Mutational study of a minibinder against a DUF4476 domain-containing protein

The target was a DUF4476 domain-containing protein from Bacteroidota, and the sequence used may represent a single domain. Its binding site spanned a strand surface, a neighboring helix and several loops, mixing nonpolar side chains with polar and charged ones.

Target sequence: MKRLTSLLLLVLIWSACQPEGHPKGWQPLDLLPYGAPLTIMAPPGAEVKQGRMNSNLFKDVIIKGGDDYNVQLFIATALTNDIARLKNEQLSIVKRNRYFRRVVREDAAGFIYQMMIDSLPSYGFRFVKIQGDGEYTFQTGMGNIFTQEEAQLMYEAVK

Starting binder sequence: MREVEEALKQLFKIYDNYLRLVKKIIDDDDDDDDDDDASFFAHFLEFAIEDFFQQVLYFILRQ

Co-folded model of the target and the binder:
């Protein structure tokens, strides 16, 4: 009885530890050197660059890994611990873009959305984390048109 | 206050540079019969610039 129950629990734990939504070859990327106490999944050899803004108010970081991975990270001092409010503020921002069409998936801390550019769908995400006194907003980076699957893989990679 | 003003000036400089790029692309390809690709590229840049501008503005102004 006890051995059968323990074996079943081990199988369930092992199944729950399986990473989902991660392509083979993506690996942990420690963002601490770039100002975020976070680890995300990224393609091997992903390049991390400082963003376009030079400001003390926030930092933006760009993480690129081939044609399928372009993630932007905004780093700021947390003004609230209300994740749902921060996510809804991000949702309001994307809904104001003239090319926004619809929300595809909405979670407590993030979402995936569709843009329509001249009848071509493109997909993006935003995901917010709070860690200590820091606020970390992940999103699809500029310069790529992503499919829904590509956006979802990056979304799961930054969770 | 001064950091917000400096960040806004930097943001609008970046925005103006991108708008000039979009205008140049449109002006260099002023032909109605083959500019679907140029129109798409200009609209993609407009999407990306607007997305960047609104997000950066959010972080600047929430201070």
């Amino acid at each position: 009885m006890k051995r059968l129950t323990s074996l079943l629990l081990l199988v369930l734990i092992w199944s729950a530890c399986q990473p989902e939504g991660h392509p083979k070859g993506w690996q942990p990327l420690d963002l601490l050197p770039y100002g975020a106490p976070l680890t995300i999944m990224a393609p091997p050899g992903a390049e991390v660059k400082q963003g376009r803004m030079n400001s003390n108010l926030f930092k933006d970081v760009i993480i690129k890994g081939g044609d399928d991975y372009n993630v932007q990270l905004f780093i700021a001092t947390a003004l609230t611990n209300d994740i749902a409010r921060l996510k809804n503020e991000q949702l309001s921002i994307v809904k104001r873009n003239r090319y926004f069409r619809r929300v595809v998936r909405e979670d407590a801390a993030g979402f995936i959305y569709q843009m329509m550019i001249d009848s071509l769908p493109s997909y993006g995400f935003r995901f917010v984390k709070i860690q200590g006194d820091g606020e970390y907003t992940f999103q699809t980076g500029m310069g790529n048109i992503f499919t829904q699957e590509e956006a979802q893989l990056m979304y799961e990679a930054v969770k | 206050m001064r950091e917000v003003e400096e960040a806004l000036k930097q943001l609008f400089k970046i925005y103006d540079n991108y708008l000039r790029l979009v205008k140049k692309i449109i002006d260099d390809d002023d032909d109605d019969d083959d500019d679907d690709d140029a129109s798409f590229f200009a609209h993609f840049l407009e999407f990306a610039i607007e997305d960047f501008f609104q997000q950066v503005l959010y972080f600047i102004l929430r201070q």

The 63-residue binder began with its second helix lying across the site and its first helix beside the target loop from Arg52 to Leu57. All structures and binding changes were computed by a model for each variant, and none was measured. Each round mutated the current lead, initially the starting design, and was compared with it.

In round 1, Glu3→Arg/Ile14→Leu/Val56→Leu was predicted to be unfavorable for binding and was dropped. On the first helix, Arg3 only grazed target Leu57, against which the glutamate had rested, while Leu14 kept target Arg52 and added Met53. On the second, Leu56 met the same target residues as the valine: Met53, Phe58 and Phe74. These small shifts did not explain the decline.

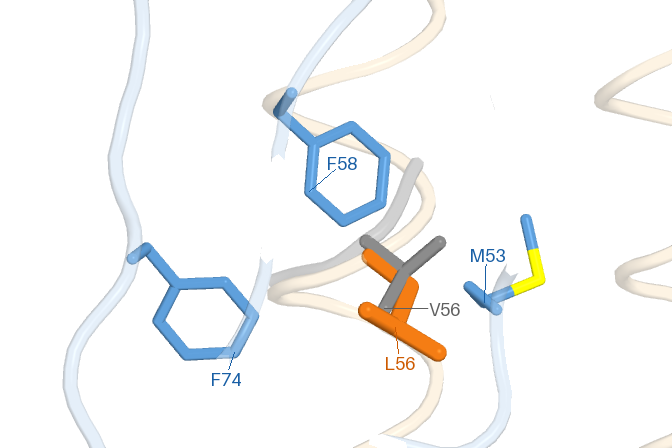
Binder Val56→Leu beside target Met53, Phe58 and Phe74, with the old side chain gray, the new one orange and target residues blue. In every panel, a dashed line is a polar contact in that particular model; the text counts only contacts that most of the models share.

All told, the Asp51→Ser/Gln55→Lys variant of round 2 was predicted to bind much more weakly and was discarded. The model could not place it reliably. Midway along the second helix, Asp51 had formed a salt bridge with target Arg126, and Gln55 had hydrogen-bonded to target Gln90, Arg126 and Gln139. Removing an acid and adding a base beside that arginine plausibly spoiled the charge match.

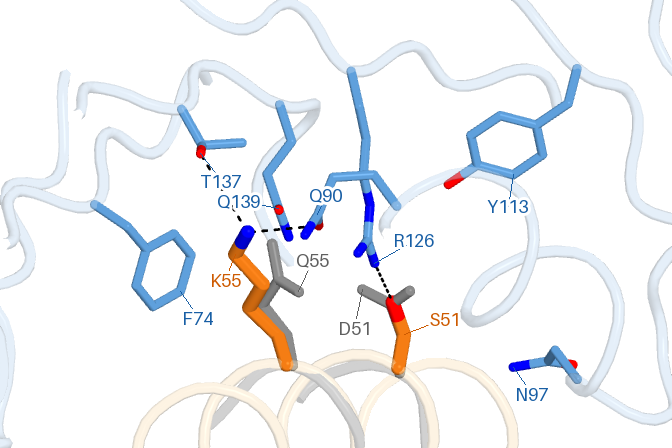
Binder Gln55→Lys/Asp51→Ser near target Gln90, Arg126 and Gln139.

When introduced in round 3, Ile14→Ala/Ala48→Leu impaired predicted binding and was not kept. The short Ala14 nearly lost touch with target Arg52, while Leu48, on the second helix, found no partner beyond target Met142, which the alanine already reached.

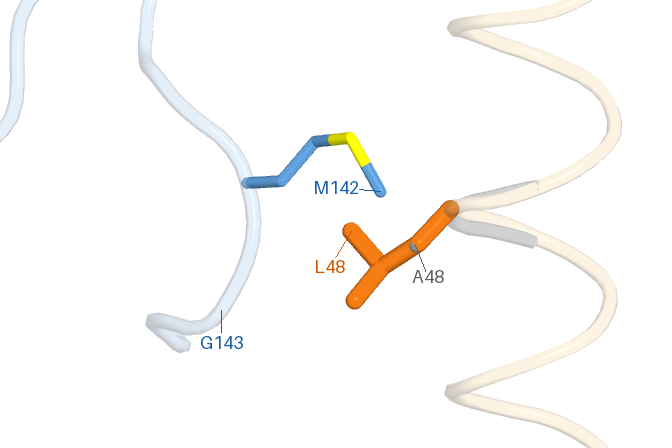
Binder Ala48→Leu beside target Met142 and Gly143.

Round 4 examined Glu3→Met/Gln55→Glu/Ile60→Ala, which sharply reduced predicted binding and was rejected. Glu55 retained target Phe74 and Gln90 and formed a salt bridge with Arg126, but lost Gln139. Unlike glutamine, a carboxylate cannot donate hydrogen bonds, which may matter in this polar cluster. However, Met3 and Ala60 also gave up packing against target Leu57, so the cause remained uncertain.

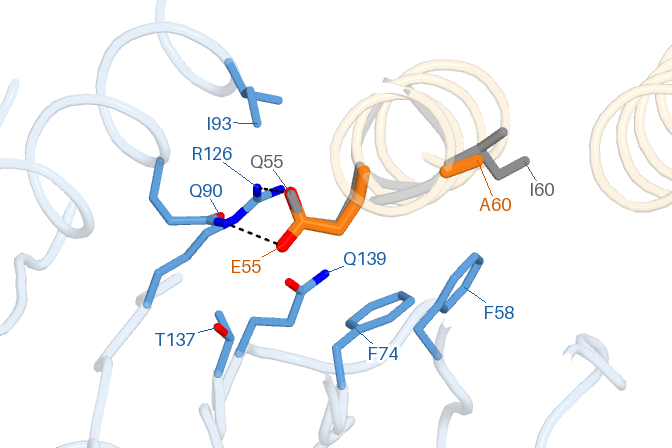
Binder Gln55→Glu/Ile60→Ala with target Phe58, Phe74, Gln90, Arg126 and Gln139.

For Ser39→Gly/Ala48→Phe in round 5, the predicted effect was negligible, and the lead stood. Binder position 39 only brushed target Asp118 in either form. Phe48 extended from target Met142 to Gly143, while binder Phe40 and Ile60 lost target Ile145 and Leu57, respectively. Position 48 apparently had room for a large ring.

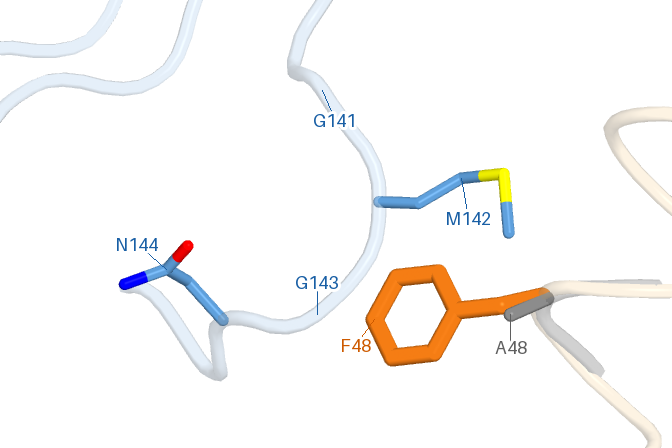
Binder Ala48→Phe along the target loop from Gly141 to Asn144.

Overall, the Gln10→Ile/Phe44→Leu/Gln55→Leu variant of round 6 was expected to bind far more weakly and was discarded. No dependable bound arrangement emerged. Nonpolar side chains could not reproduce the hydrogen bonds of Gln10 to the target Asn54 backbone or of Gln55 to its polar cluster. Phe44, which had covered target Gly143 to Ile145, also shrank.

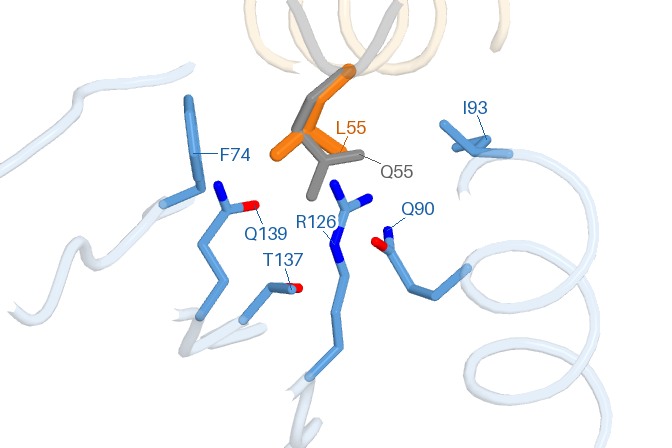
Binder Gln55→Leu among target Phe74, Gln90, Arg126 and Gln139.

Introduced in round 7, Phe44→Lys/Ala48→Asp/Phe52→Tyr improved predicted binding, and the variant became the current lead. Lys44 lay against target Ile117 and Ile145 and hydrogen-bonded to the Asn144 backbone. Asp48 kept target Met142 and bonded to the Gly143 backbone. Where Phe52 had touched target Arg52 and Met142, Tyr52 lay against Gln72, Phe74 and Met142 and hydrogen-bonded to Asp60. Each mutation thus added a polar bond while retaining packing, a likely shared basis for the gain.

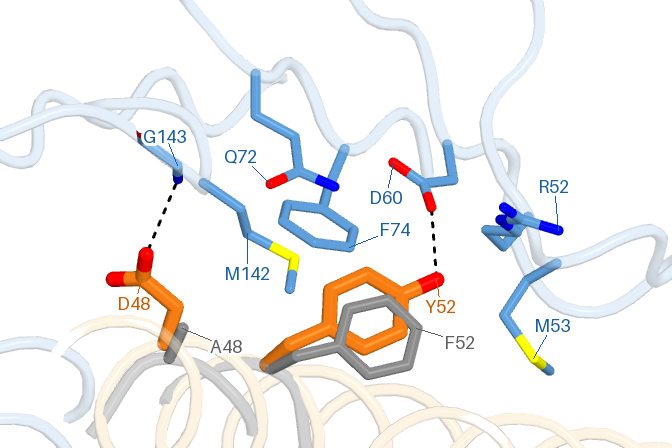
Binder Phe52→Tyr/Ala48→Asp with target Asp60, Gln72, Phe74, Met142 and Gly143.

Round 8 tested Phe40→Glu/Asp48→Asn, which lowered predicted binding and was dropped. On the second helix, Phe40 had covered target Ile117, Leu120 and Ile145, whereas Glu40 found no lasting partner. Asn48 preserved the bond to target Gly143, so losing the ring from this hydrophobic patch seemed the likelier cause.

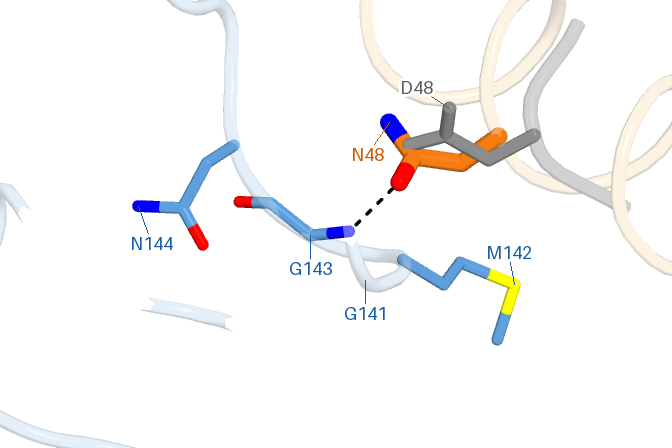
Binder Asp48→Asn beside target Met142, Gly143 and Asn144.

In round 9, Tyr18→Glu/Tyr58→Val was unfavorable for predicted binding and was set aside. Glu18 gained a salt bridge with target Arg52, which the tyrosine had only skimmed. Val58 still reached Ile93 on the target helix but lost the tyrosine's packing and hydrogen bond with Glu89. That loss, and a broken bond between binder His43 and target Asp118, may have outweighed the new charge pair.

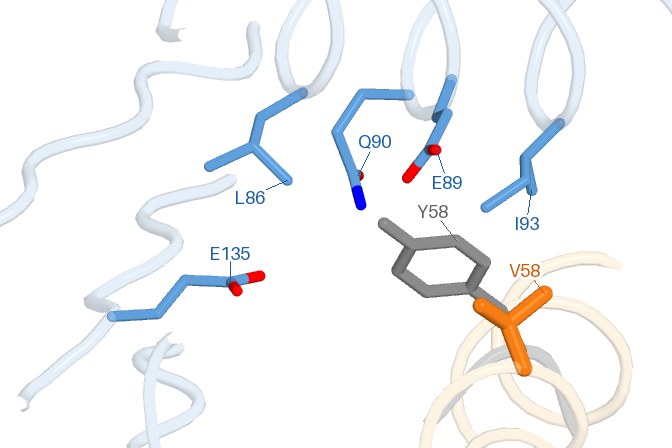
Binder Tyr58→Val facing target Glu89 and Ile93.

Taken together, Ile14→Val/Arg20→Lys/Phe59→Leu in round 10 left predicted binding essentially unchanged and was not adopted. Val14 kept target Arg52, and binder Leu11 took over its lost contact with Met53. Position 20 stayed outside the interface. Leu59 lost target Ala76 but retained Phe58 and Phe74, suggesting that a smaller hydrophobic residue sufficed.

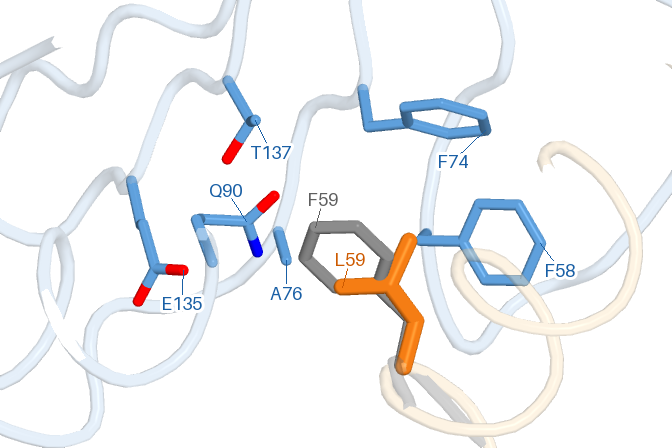
Binder Phe59→Leu near target Phe58, Phe74 and Ala76.

When introduced in round 11, Asn17→Asp/Val56→Gly strengthened predicted binding and was carried forward. Asn17, on the first helix, had lacked a stable partner, but Asp17 formed a salt bridge with target Arg52. Gly56 surrendered nearly all the valine's packing, while binder Glu3, Val4 and Gln55 gained contacts with target Asn56, Leu57 and Arg126, respectively. The charge pair, a closer fit without the valine, or both could have been responsible.

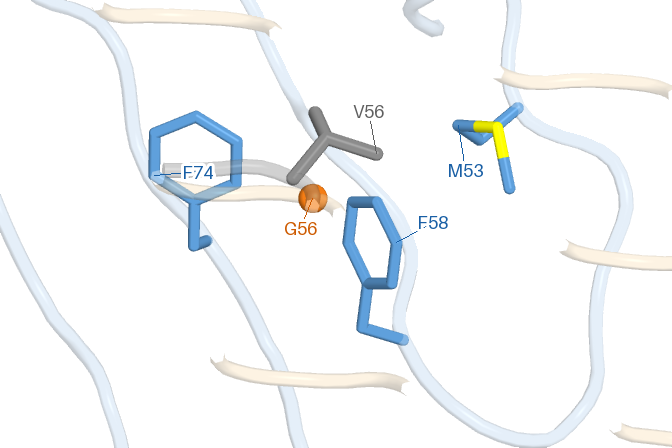
Binder Val56→Gly beside target Met53, Phe58 and Phe74.

Round 12 examined Ile14→Ala/Phe59→Met, which hardly moved predicted binding and was not retained. Ala14 still touched target Arg52, and Met59 kept only target Phe58. Binder Ala7 and Leu11 picked up target Leu57 and Met53, perhaps compensating. Alanine at position 14 was therefore tolerable in this background.

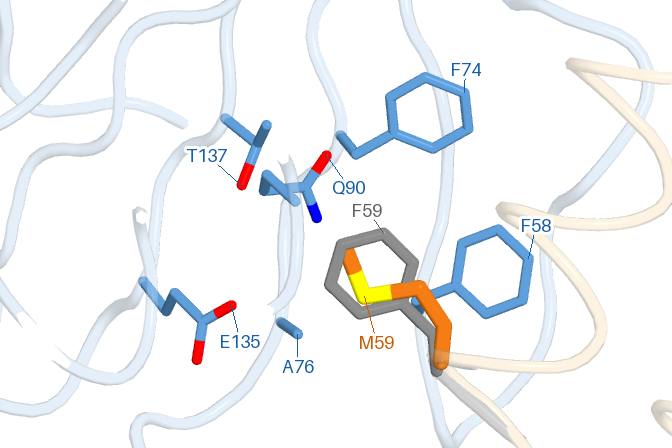
Binder Phe59→Met near target Phe58, Phe74 and Ala76.

For Asp48→Ser/Ile49→Leu/Tyr52→Gln in round 13, the prediction was unfavorable, and the lead stood. Ser48 preserved the bond to target Gly143, and position 49 remained at the fringe of target Met142. Gln52 hydrogen-bonded to target Gln72 but lost Asp60, Phe74 and Met142. The tyrosine's combination of ring and hydroxyl was probably the main loss.

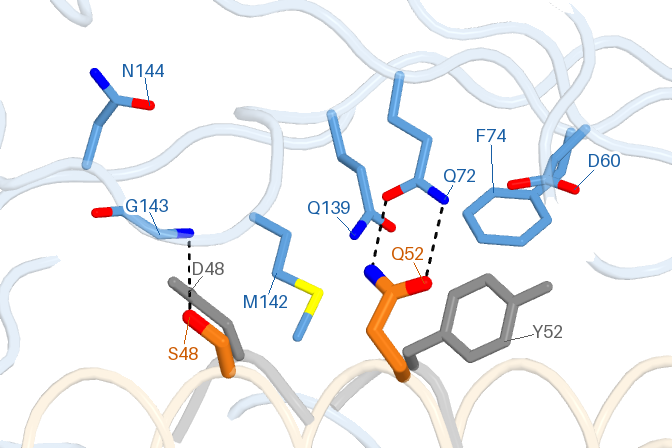
Binder Tyr52→Gln/Asp48→Ser with target Asp60, Gln72, Phe74, Met142 and Gly143.

All told, the Asp17→Ser/Lys44→Tyr/Asp48→Asn variant of round 14 was predicted to bind more weakly and was dropped. Ser17 replaced the salt bridge to target Arg52 with a hydrogen bond. Tyr44 kept the bond to target Asn144 but lost Met115 and Ser122, and Asn48 no longer bonded to target Gly143. Any of these could have contributed.

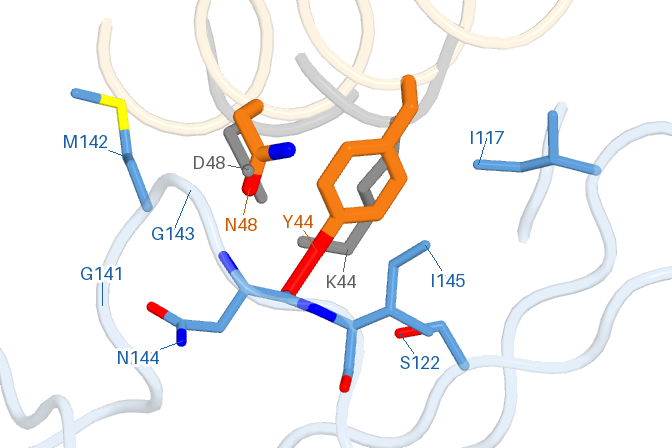
Binder Lys44→Tyr/Asp48→Asn with target Ile117, Ser122 and Gly141 to Ile145.

Introduced in round 15, Tyr18→Asp/Lys44→Phe had no appreciable effect on predicted binding and was not adopted. Asp18 left target Met142 and took over the Arg52 salt bridge from binder Asp17. Phe44 lost the bond to target Asn144 but packed against Ile117, Leu120, Pro121, Ser122 and Ile145. The lysine thus appeared replaceable.

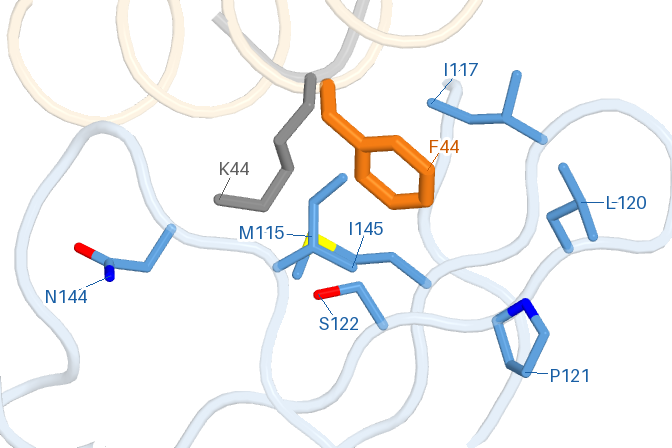
Binder Lys44→Phe among target Ile117, Leu120, Pro121, Ser122 and Ile145.

Round 16 tested Glu3→Lys/Phe47→Lys, which left predicted binding about level, so the lead stood. Lys3 lost the hydrogen bond to target Asn56 and most contact with Leu57. On the second helix, Lys47 lost target Tyr113 but kept Asn97, Tyr99 and Met115, its long chain apparently standing in for the ring.

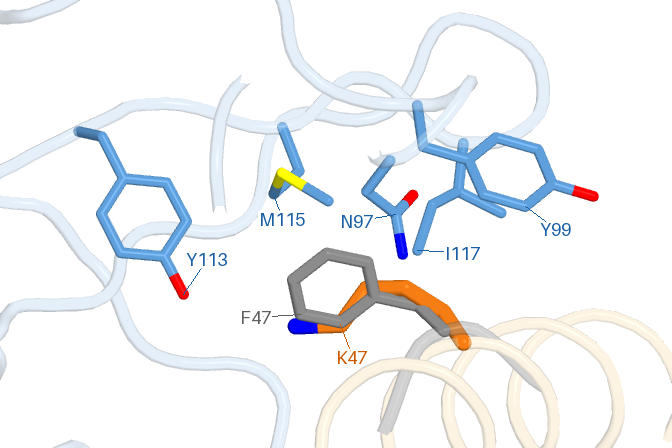
Binder Phe47→Lys near target Asn97, Tyr99, Tyr113 and Met115.

In round 17, Asp29→Ala/Phe47→Asn was predicted to be favorable, and the variant became the current lead. Position 29, in the first helix's aspartate run, lay outside the interface throughout. Asn47 gave up target Tyr113 and Met115, kept Tyr99 and hydrogen-bonded to Asn97. The amide may have suited this partly polar edge, although Ala29 could also have helped by stabilizing the helix.

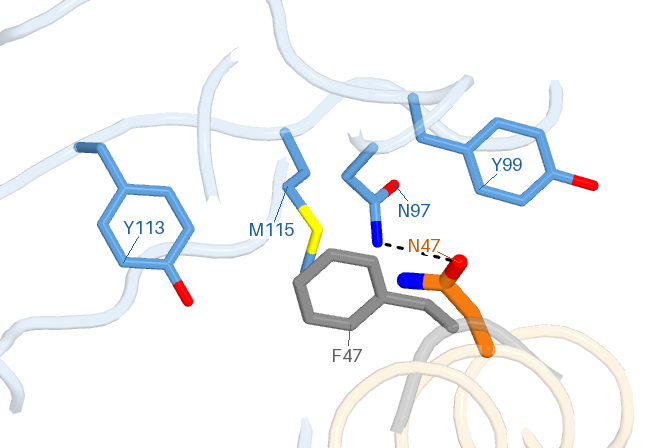
Binder Phe47→Asn near target Asn97, Tyr99, Tyr113 and Met115.

Overall, the Phe41→Lys/Phe53→Val/Phe59→Leu variant of round 18 was expected to bind about as well as the lead and was not kept. Lys41 retreated from target Ile145, position 53 remained off the interface, and Leu59 again held target Phe58 and Phe74. A new salt bridge between binder Glu50 and target Arg98 may have offset the losses, which included the Gln55 bond to target Gln139.

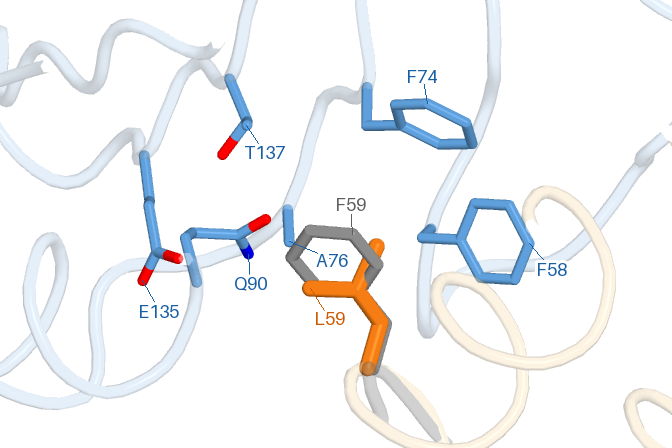
Binder Phe59→Leu with target Phe58, Phe74 and Ala76.

The best design was the round 17 lead, carrying Asn17→Asp/Asp29→Ala/Phe44→Lys/Phe47→Asn/Ala48→Asp/Phe52→Tyr/Val56→Gly. Its interface was modelled with confidence, and its predicted binding was far stronger than that of the starting design.

Final binder sequence: MREVEEALKQLFKIYDDYLRLVKKIIDDADDDDDDDDASFFAHKLENDIEDYFQQGLYFILRQ

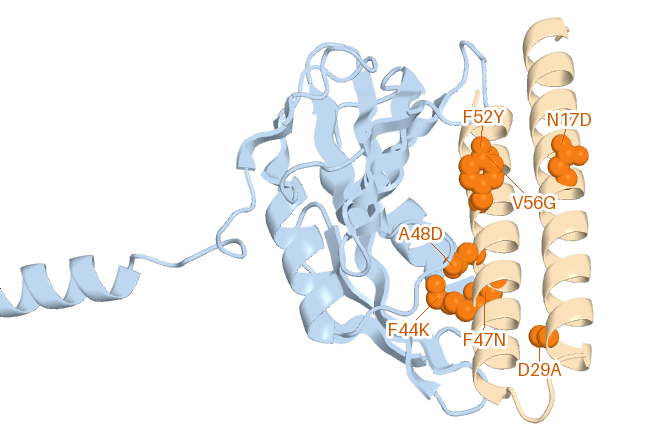
The final complex, with the target pale blue, the binder pale orange and side chains that differ from the start shown as orange spheres.

Because mutations always came in groups, the preferences at individual positions remained inferences. The predictions favored a second helix with Asp51 and Gln55 facing target Arg126, Gln90 and Gln139, and every variant replacing Gln55 fared much worse. They also favored tyrosines at binder positions 52 and 58, combining packing with hydrogen bonds to target Asp60 and Glu89, and Phe40 on the target's Ile117, Leu120 and Ile145 patch. Around this core, they supported an acid at position 17 for target Arg52, Asn47 for target Asn97, Asp48 for the target Gly143 backbone and little bulk at position 56. Position 44 accepted lysine or phenylalanine, and position 59 accepted phenylalanine, leucine or methionine. The changes to avoid, on these predictions, were a charged or nonpolar residue at 55, loss of the acid at 51, an acid at 40 and removal of either tyrosine ring at 52 or 58.